# Design review of a minibinder against fungal orotidine 5'-phosphate decarboxylase

Target sequence: MESKKTNLCASIDVTTTAEFLSLIDKLGPHICLVKTHIDIISDFSYEGTIEPLLVLAERHGFLIFEDRKFADIGNTVMLQYTSGVYRIAAWSDITNAHGVTGKGVVEGLKRGAEGVEKERGVLMLAELSSKGSLAHGEYTRETIEIAKSDREFVIGFIAQRDMGVEKKGLIGSS

Starting binder sequence: MSKIVIDPYVDEETGRDAIDIVTAEEFERRLRAAGIDPDEYMPVITEDLEEPWLLHPDTMEEIPASEISRRRRQ

Here is the predicted structure of the unmutated complex.
């Protein structure tokens, strides 16, 4: 797949297969990445939803990011990634994972990726913006350490640019 | 198989931060051409995928997308 010269990413959060495929086909020529939450599609089937999605990805030249936020380890997380209804490893170029379960999440996802011919990568959720999130401070540091332990499979981080204007302003005040 | 990587840059037409998704080999080539050691930095992006940068994971030093793009044009 040739790299696209477009900077647009689209989050496609509709709830039926027809809406999902129609919107992606319409936007596809203009985007480089589709971010999905595949488990919200009420009439999901692998053949009806994923197989056409992969046709669209090849046609339009975009990559797929299932925003699954894995937070388990070992054999369980590997099976969450590779198996079940969604079989995410078979189609999603990028996924993401929390650091809360330690490096075992990365190890389990990497084991799942070993059976896939295409490259797979994970983004670590180092810092989150949601109200009340525990993903900040020392948690962020520990999540970064997990990513450093496997830079081959971990392709980057998700973090906040502004961890709070007040925090940066107060710290940076002279 | 080639690893995929998020490459931060600034879109010249809009002036806004952006990403390109490239192979690890192309990412390393682009960073070295900008005088940035790809072994020292990892890409970072916001949850909405709109703001990317590079982070040195040991020192926490950041290189913003604007600086990366500026160095690449030299």
């Amino acid at each position: 797949m040739e790299s696209k010269k477009t900077n647009l990413c689209a989050s496609i959060d509709v709830t039926t297969t027809a809406e999902f495929l129609s919107l992606i086909d319409k936007l596809g020529p203009h985007i480089c990445l589709v971010k999905t939450h595949i488990d919200i599609i009420s009439d999901f089937s692998y053949e009806g939803t994923i197989e056409p999605l992969l046709v669209l990805a090849e046609r339009h030249g975009f990559l797929i990011f299932e925003d699954r936020k894995f937070a388990d380890i070992g054999n369980t997380v590997m099976l969450q990634y590779t198996s079940g209804v969604y079989r995410i490893a078979a189609w999603s170029d990028i996924t993401n994972a929390h650091g809360v379960t330690g490096k075992g999440v990365v190890e389990g996802l990497k084991r799942g990726a070993e059976g896939v011919e295409k490259e797979r990568g994970v983004l670590m959720l180092a810092e989150l913006s949601s109200k009340g999130s525990l993903a900040h401070g020392e948690y962020t540091r520990e999540t970064i350490e997990i990513a450093k332990s496997d830079r081959e499979f971990v392709i980057g981080f998700i973090a906040q640019r502004d961890m709070g204007v007040e925090k940066k302003g107060l710290i940076g005040s002279s | 198989m080639s690893k995929i990587v998020i490459d931060p840059y600034v879109d010249e037409e809009t002036g806004r931060d952006a990403i390109d998704i490239v192979t690890a080999e192309e990412f390393e080539r682009r960073l070295r051409a900008a005088g940035i050691d790809p072994d020292e930095y990892m890409p970072v992006i916001t949850e909405d995928l709109e703001e990317p940068w590079l982070l040195h994971p040991d020192t926490m030093e950041e290189i913003p997308a604007s600086e990366i793009s500026r160095r690449r044009r030299q």

The site on the decarboxylase centred on a loop running from target Arg151 to Gly164. The third strand of the 74-residue binder paired with this loop through backbone hydrogen bonds to target Phe157 and Ala159. On one side, the binder's first two strands met a largely nonpolar patch that included target Cys9, Leu33, Leu63 and Ile94. On the other, binder residues 57 to 60 lay against a target helix bearing Arg141, Ile144 and Lys148.

All structures here were computed, and every outcome is a prediction drawn from a modelled interface rather than a measurement.

## The paired strand and the amino terminus

The first mutant, I45Y, came out behind the starting design in the prediction. Binder Tyr45 kept the backbone hydrogen bonds that isoleucine had made with target Phe157 and Ala159, and its ring reached target Leu123. Binder Ile6, however, moved from Leu123 to target Ile94, and binder Ile19 lost target Cys9. The larger side chain may have won its contact by crowding its neighbours. The starting design remained the current lead.

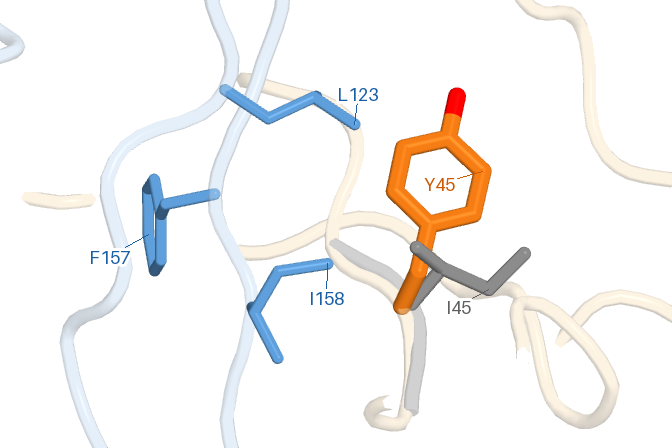
I45Y beside target Leu123, Phe157 and Ile158, with the old side chain in gray, the new one in orange and target residues in blue. Each close-up shows one of several predicted models, with close polar atoms joined by dashes; the text goes by what most predictions agree on, which may be fewer bonds.

With V5W, the prediction was about level with the current lead. Valine in the binder's first strand had only grazed target Ile155, whereas tryptophan rested against it. The added nonpolar contact brought no evident benefit, and the substitution was not kept.

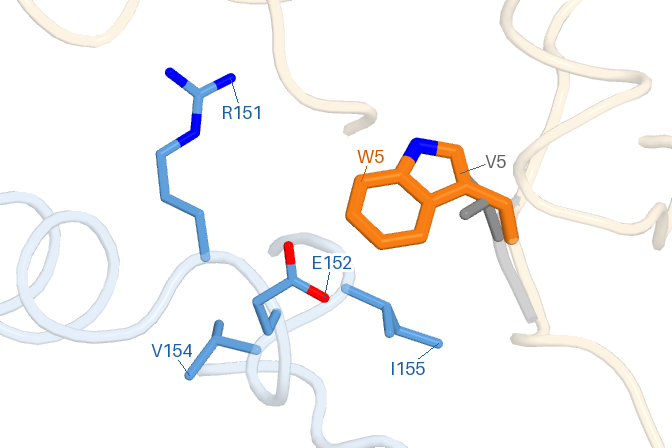
V5W with target Arg151, Glu152, Val154 and Ile155.

M1G also made no appreciable difference. Binder Met1 had leaned on target Glu119, and glycine made no lasting contact, which suggested that this terminal side chain contributed little. Methionine stayed.

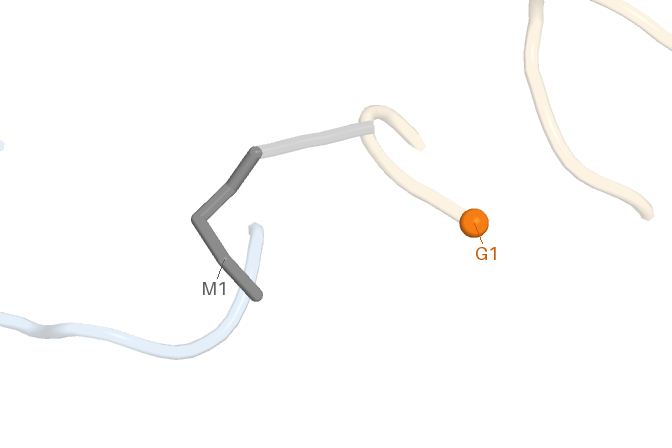
M1G, with the old binder laid onto the new pose and no target residue near enough to draw.

The double mutant T46E/E47F fell behind in the prediction and was dropped. Binder Glu46 added a salt bridge to target Arg161, which threonine had simply touched. Binder Phe47 gave up the glutamate's contact with target Leu128 and its hydrogen bond to Ser129, settling among target Leu125, Ile158, Ala159 and Gln160. Nearby, binder Leu49 came away from target Lys35 and Phe65. Disturbance of this binder loop may have outweighed the new contacts, though neither substitution was tested alone.

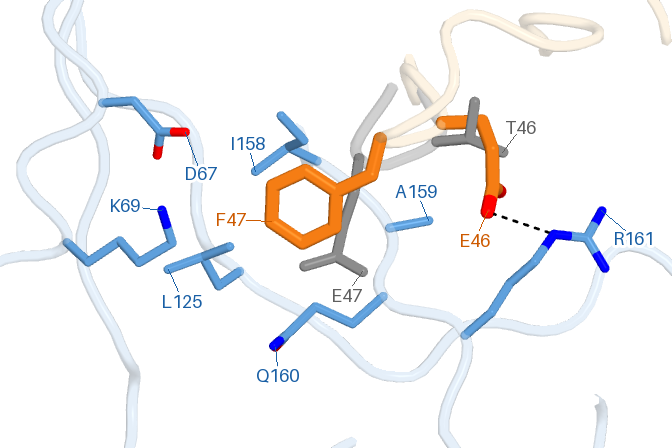
T46E/E47F among target Leu125, Ile158, Ala159, Gln160 and Arg161.

Y41E came out far behind the current lead. Binder Tyr41, in the third strand, had hydrogen-bonded through its backbone to target Arg151. The mutant could not be placed reliably on the target, so its contacts were unknown. Since glutamate has the same backbone, that bond alone did not explain the result. One possibility was that the aromatic ring supported the binder's strand in a way that a charged side chain could not. Tyrosine was retained.

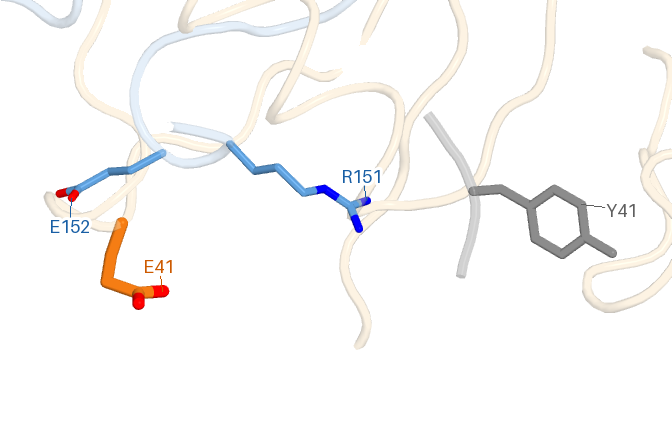
Y41E laid onto the earlier design's pose, near target Arg151 and Glu152.

## The rim and the target helix

Prediction put E62Y roughly even with the current lead, still the starting design. The salt bridge from binder Glu62 to target Arg161 disappeared, and tyrosine found no stable partner. Binder Asp48 paired with that arginine instead, perhaps making up the loss. The mutant was set aside.

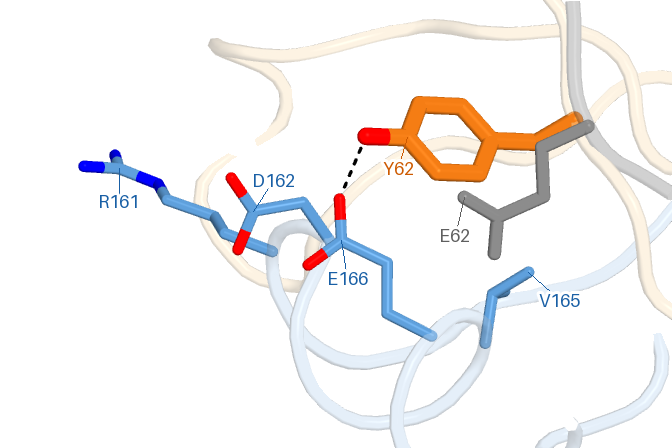
E62Y with target Arg161, Asp162, Val165 and Glu166.

A18L/P57W finished neither ahead nor behind, and was not carried forward. Binder Leu18 touched target Asn7, as alanine had. Binder Pro57 had rested on target Lys148 and accepted a backbone hydrogen bond from Arg141; tryptophan lost that bond but spread across target Ile144, Lys148 and Arg151. The pose shifted, and binder Tyr41 and Met42 both lost target Arg151, so gains and losses may have cancelled.

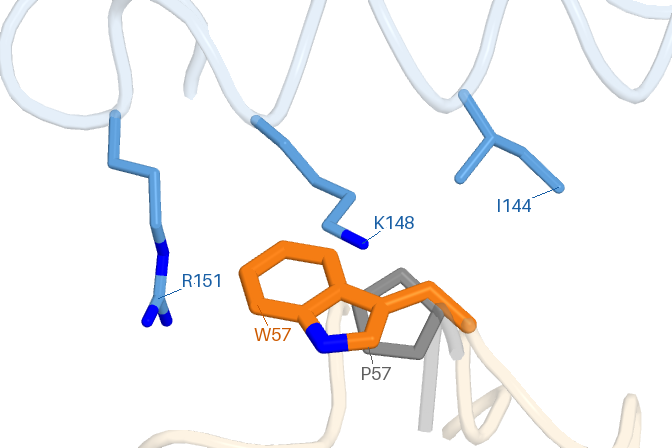
P57W against target Ile144, Lys148 and Arg151.

R70K left the prediction essentially unchanged. Position 70 sat in the binder's second helix, where neither arginine nor lysine engaged the target steadily. A neutral result was consistent with a swap that preserved charge away from the interface, and arginine stayed.

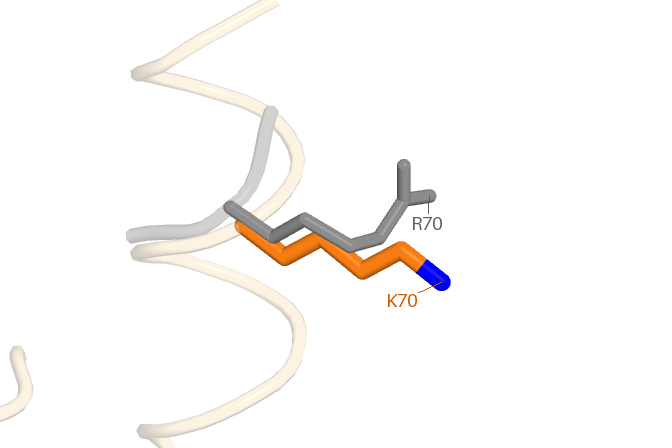
R70K, with no target residue close enough to be shown.

The mutant I6L/P57Y came out ahead in the prediction and became the current lead. Binder Leu6 only brushed target Ile94, where isoleucine had lain against target Leu123. Binder Tyr57 lost the backbone bond to target Arg141 but covered Ile144, Lys148 and Arg151, a surface where the long carbon chains of basic residues can support a ring. The pose shifted, bringing binder Ile4 to target Leu63, binder Ile21 to target Cys32 and binder Met42 to target Ile155. Neither substitution could be credited alone, particularly as tryptophan at 57 had reached the same residues without a net gain.

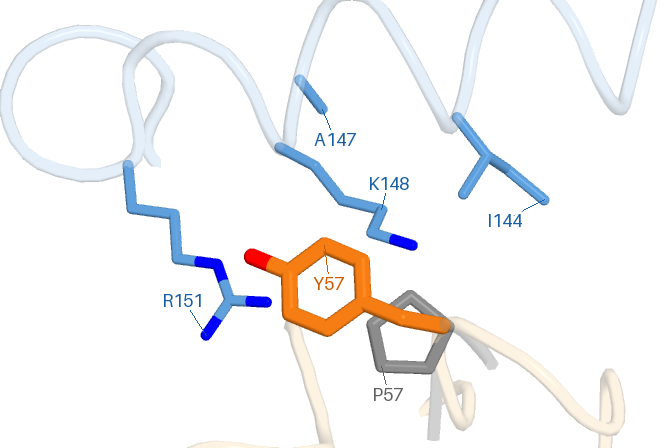
P57Y with target Ile144, Ala147, Lys148 and Arg151.

## Across the binder's sheet

V44A moved ahead of that design in the prediction and joined I6L/P57Y in the current lead. Alanine, in the binder's paired strand, touched target Phe157 just as valine had. The differences lay elsewhere: binder Glu47 regained target Leu128 and its hydrogen bond to Ser129, binder Ile19 reached target Cys32, and binder Pro43 lost target Gly156. A smaller side chain may have allowed the strand to seat more comfortably against the loop.

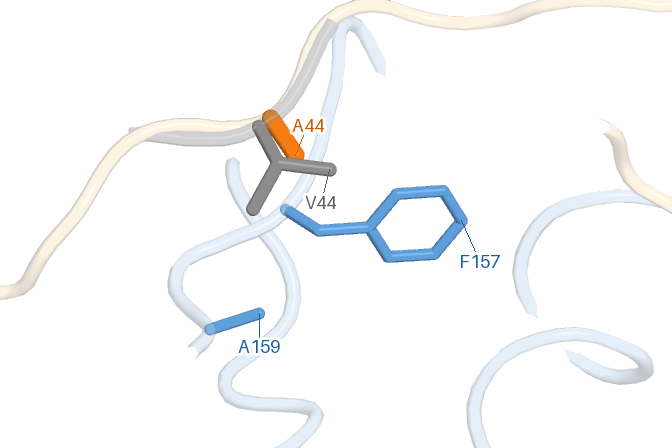
V44A next to target Phe157 and Ala159.

I19Y landed far behind in the prediction and was discarded. Binder Ile19, in the second strand, had fitted against target Cys9 and Cys32. Tyrosine kept only Cys32, and binder Asp11 lost its hydrogen bond to target Asn7. This nonpolar spot probably suited a compact aliphatic group better than a long ring with a polar tip, although the contact changes were modest for so large a setback.

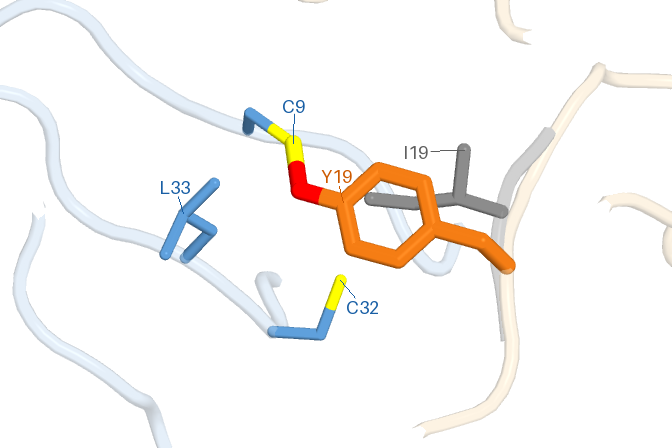
I19Y with target Cys9, Cys32 and Leu33.

For K3H/D11Q, the predicted result was close to a tie. Binder Lys3 had hydrogen-bonded to the backbone of target Arg151 and lain along Glu152, while histidine merely skimmed target Glu119. Binder Gln11 lost the aspartate's hydrogen bond to target Asn7 and kept only a glancing touch there. These polar contacts appeared dispensable, but the current lead was left as it was.

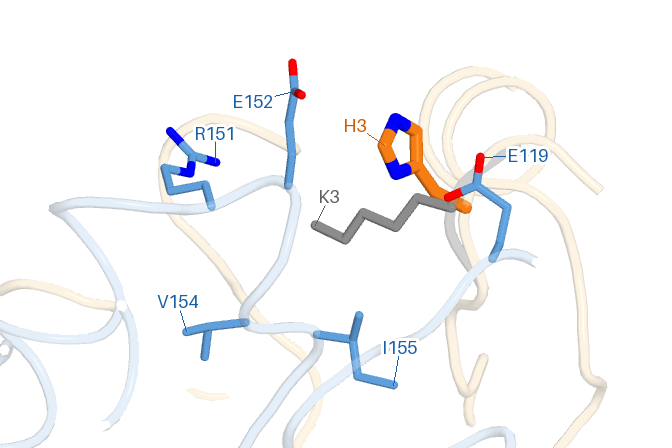
K3H with target Glu119, Arg151, Glu152, Val154 and Ile155.

## Between the target helix and Phe157

The prediction placed Y57L ahead, making this mutant the current lead, with I6L and V44A retained. In the preceding lead, binder Tyr57 had touched only target Lys148 and Arg151. Leucine kept both, reached target Ile144 and Phe157, and restored the backbone hydrogen bond to Arg141. Binder Tyr41 also recovered its backbone bond to target Arg151, though binder Glu47 lost its bond to target Ser129. Leucine seemed to fit between helix and loop, reaching more nonpolar surface than proline while allowing a backbone contact that neither aromatic residue had kept.

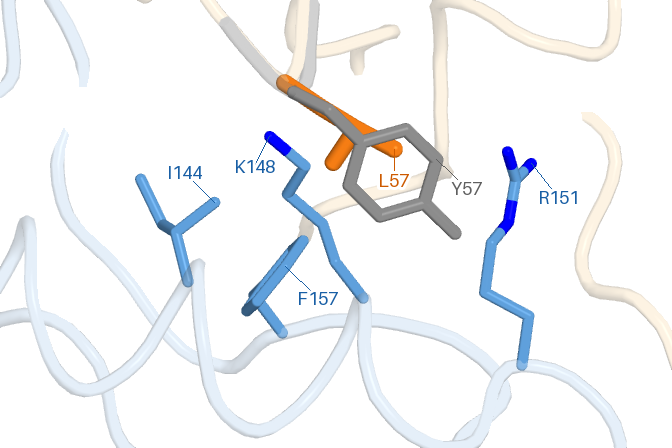
Y57L among target Ile144, Lys148, Arg151 and Phe157.

M42F ran level with the new lead and was not adopted. Like methionine, binder Phe42 lay against target Arg151, Val154, Ile155 and Phe157, and it added Gly156. The neighbouring binder Tyr41 lost its backbone bond to target Arg151, which may have offset the ring's wider coverage.

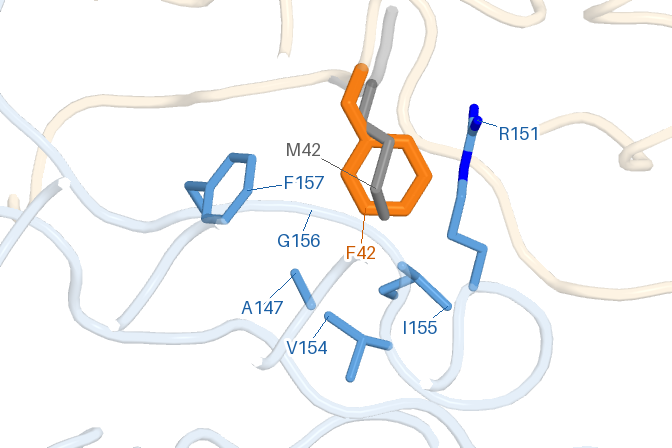
M42F with target Arg151, Val154, Ile155, Gly156 and Phe157.

## The flanks and the central loop

E62P came out on a par with the current lead. In that design, binder Glu62 formed a salt bridge with target Arg161 and hydrogen bonds to the backbone of Asp162 and Met163, but also sat near the like charge of Asp162. Proline removed attraction and repulsion together. As with the earlier tyrosine, the result suggested that this glutamate's contacts were worth little on balance. It nevertheless stayed in the lead.

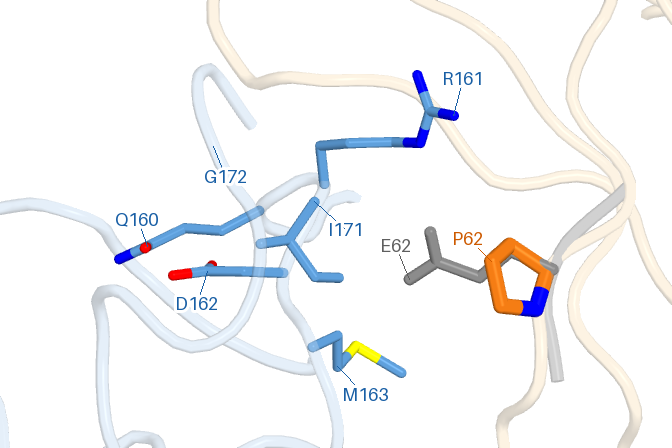
E62P near target Gln160, Arg161, Asp162 and Met163.

Little separated I4T/Y9F from the current lead in the prediction. Binder Ile4 had rested on target Leu63 and Glu119, whereas threonine made only faint contact with target Leu63 and Ile155. Binder Phe9, lacking the tyrosine hydroxyl, no longer hydrogen-bonded to target Asn7, and binder Asp11 lost its bond there too. This flank again appeared tolerant, which also made the lost Asn7 bond an unlikely explanation for I19Y. Neither substitution was kept.

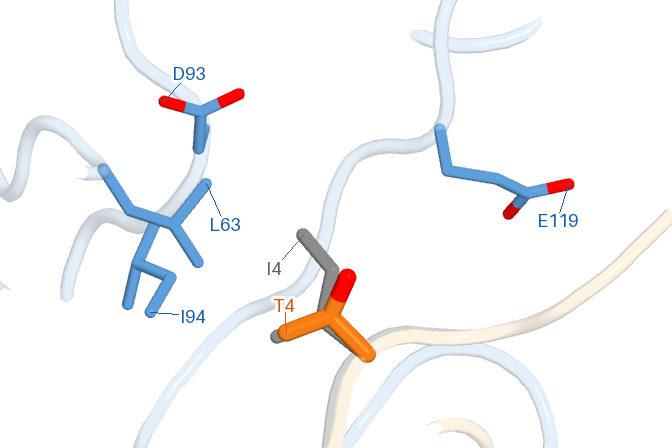
I4T with target Leu63, Asp93, Ile94 and Glu119.

With M60E, the prediction held steady. Binder Met60 had bridged target Ile144 and Met163; glutamate kept Ile144 and exchanged the other contact for a salt bridge to target Arg141. At this border between nonpolar and charged surface, either chemistry seemed acceptable, and methionine remained.

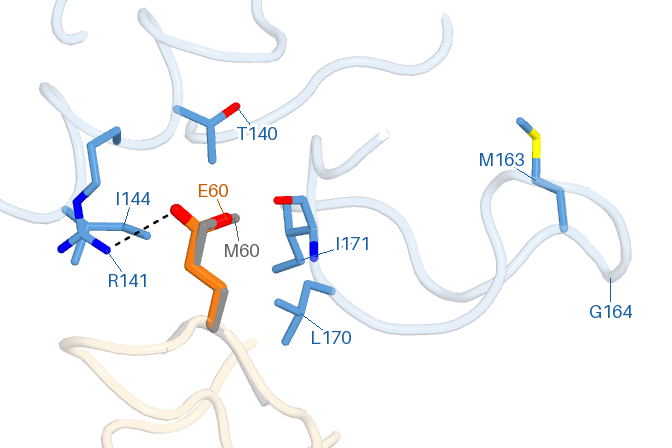
M60E beside target Thr140, Arg141, Ile144 and Met163.

M42T came out about even as well, leaving the current lead unchanged. Binder Thr42 touched only target Phe157, giving up the methionine's contacts with target Arg151, Val154 and Ile155. The contacts did not explain why this cost so little. With both a larger and a smaller residue tolerated, position 42 apparently mattered less than its footprint suggested.

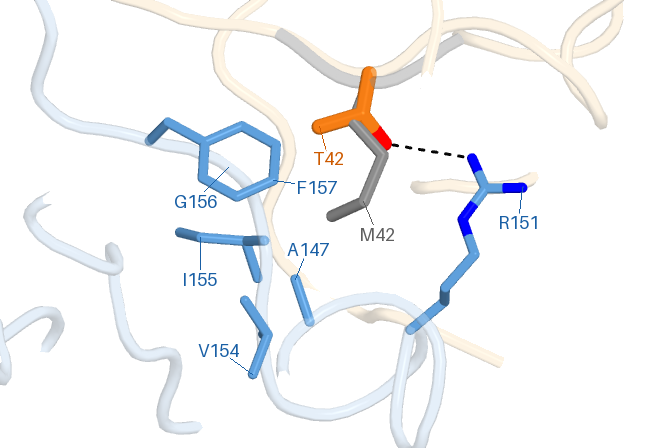
M42T with target Arg151, Val154, Ile155, Gly156 and Phe157.

## The whole interface

The best design overall carried I6L/V44A/P57L relative to the start. It came out far ahead of the starting design in the prediction, with a confidently modelled interface.

Final binder sequence: MSKIVLDPYVDEETGRDAIDIVTAEEFERRLRAAGIDPDEYMPAITEDLEEPWLLHLDTMEEIPASEISRRRRQ

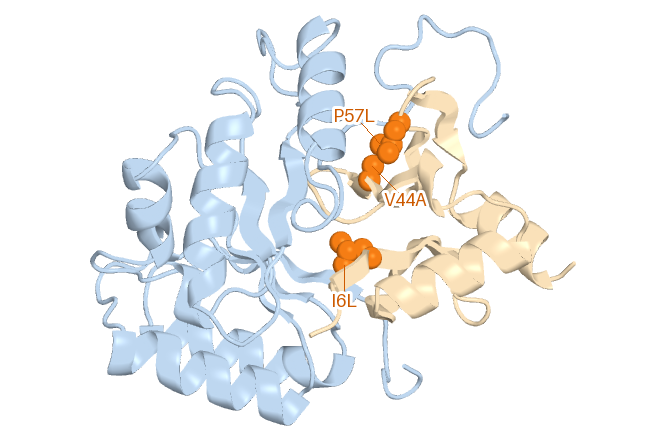
The final complex, with the target in pale blue, the binder in pale orange and the side chains of I6L/V44A/P57L as orange spheres.

The predictions favored a binder whose backbone at positions 43 and 45 paired with target Phe157 and Ala159, surrounded by compact nonpolar side chains. The clearest preferences were alanine over valine at binder position 44 and leucine over tyrosine at 57, where the side chain met target Ile144, Lys148, Arg151 and Phe157. They also favored keeping binder Ile19 against the target's cysteines, along with binder Tyr41 and Ile45. Binder Leu6 was never tested alone, and binder Leu49, Trp53 and Leu55 contributed packing but were never varied.

The changes to avoid, by these predictions, were tyrosine at binder position 19 or 45, glutamate at 41, and the T46E/E47F pair. Binder positions 42, 60 and 62 and much of the amino-terminal flank accepted quite different chemistry. Extra aromatic contact or another salt bridge did not reliably improve predicted binding, which appeared to depend more on side chains sized to let the paired strand and the loop around binder position 57 sit closely on the target.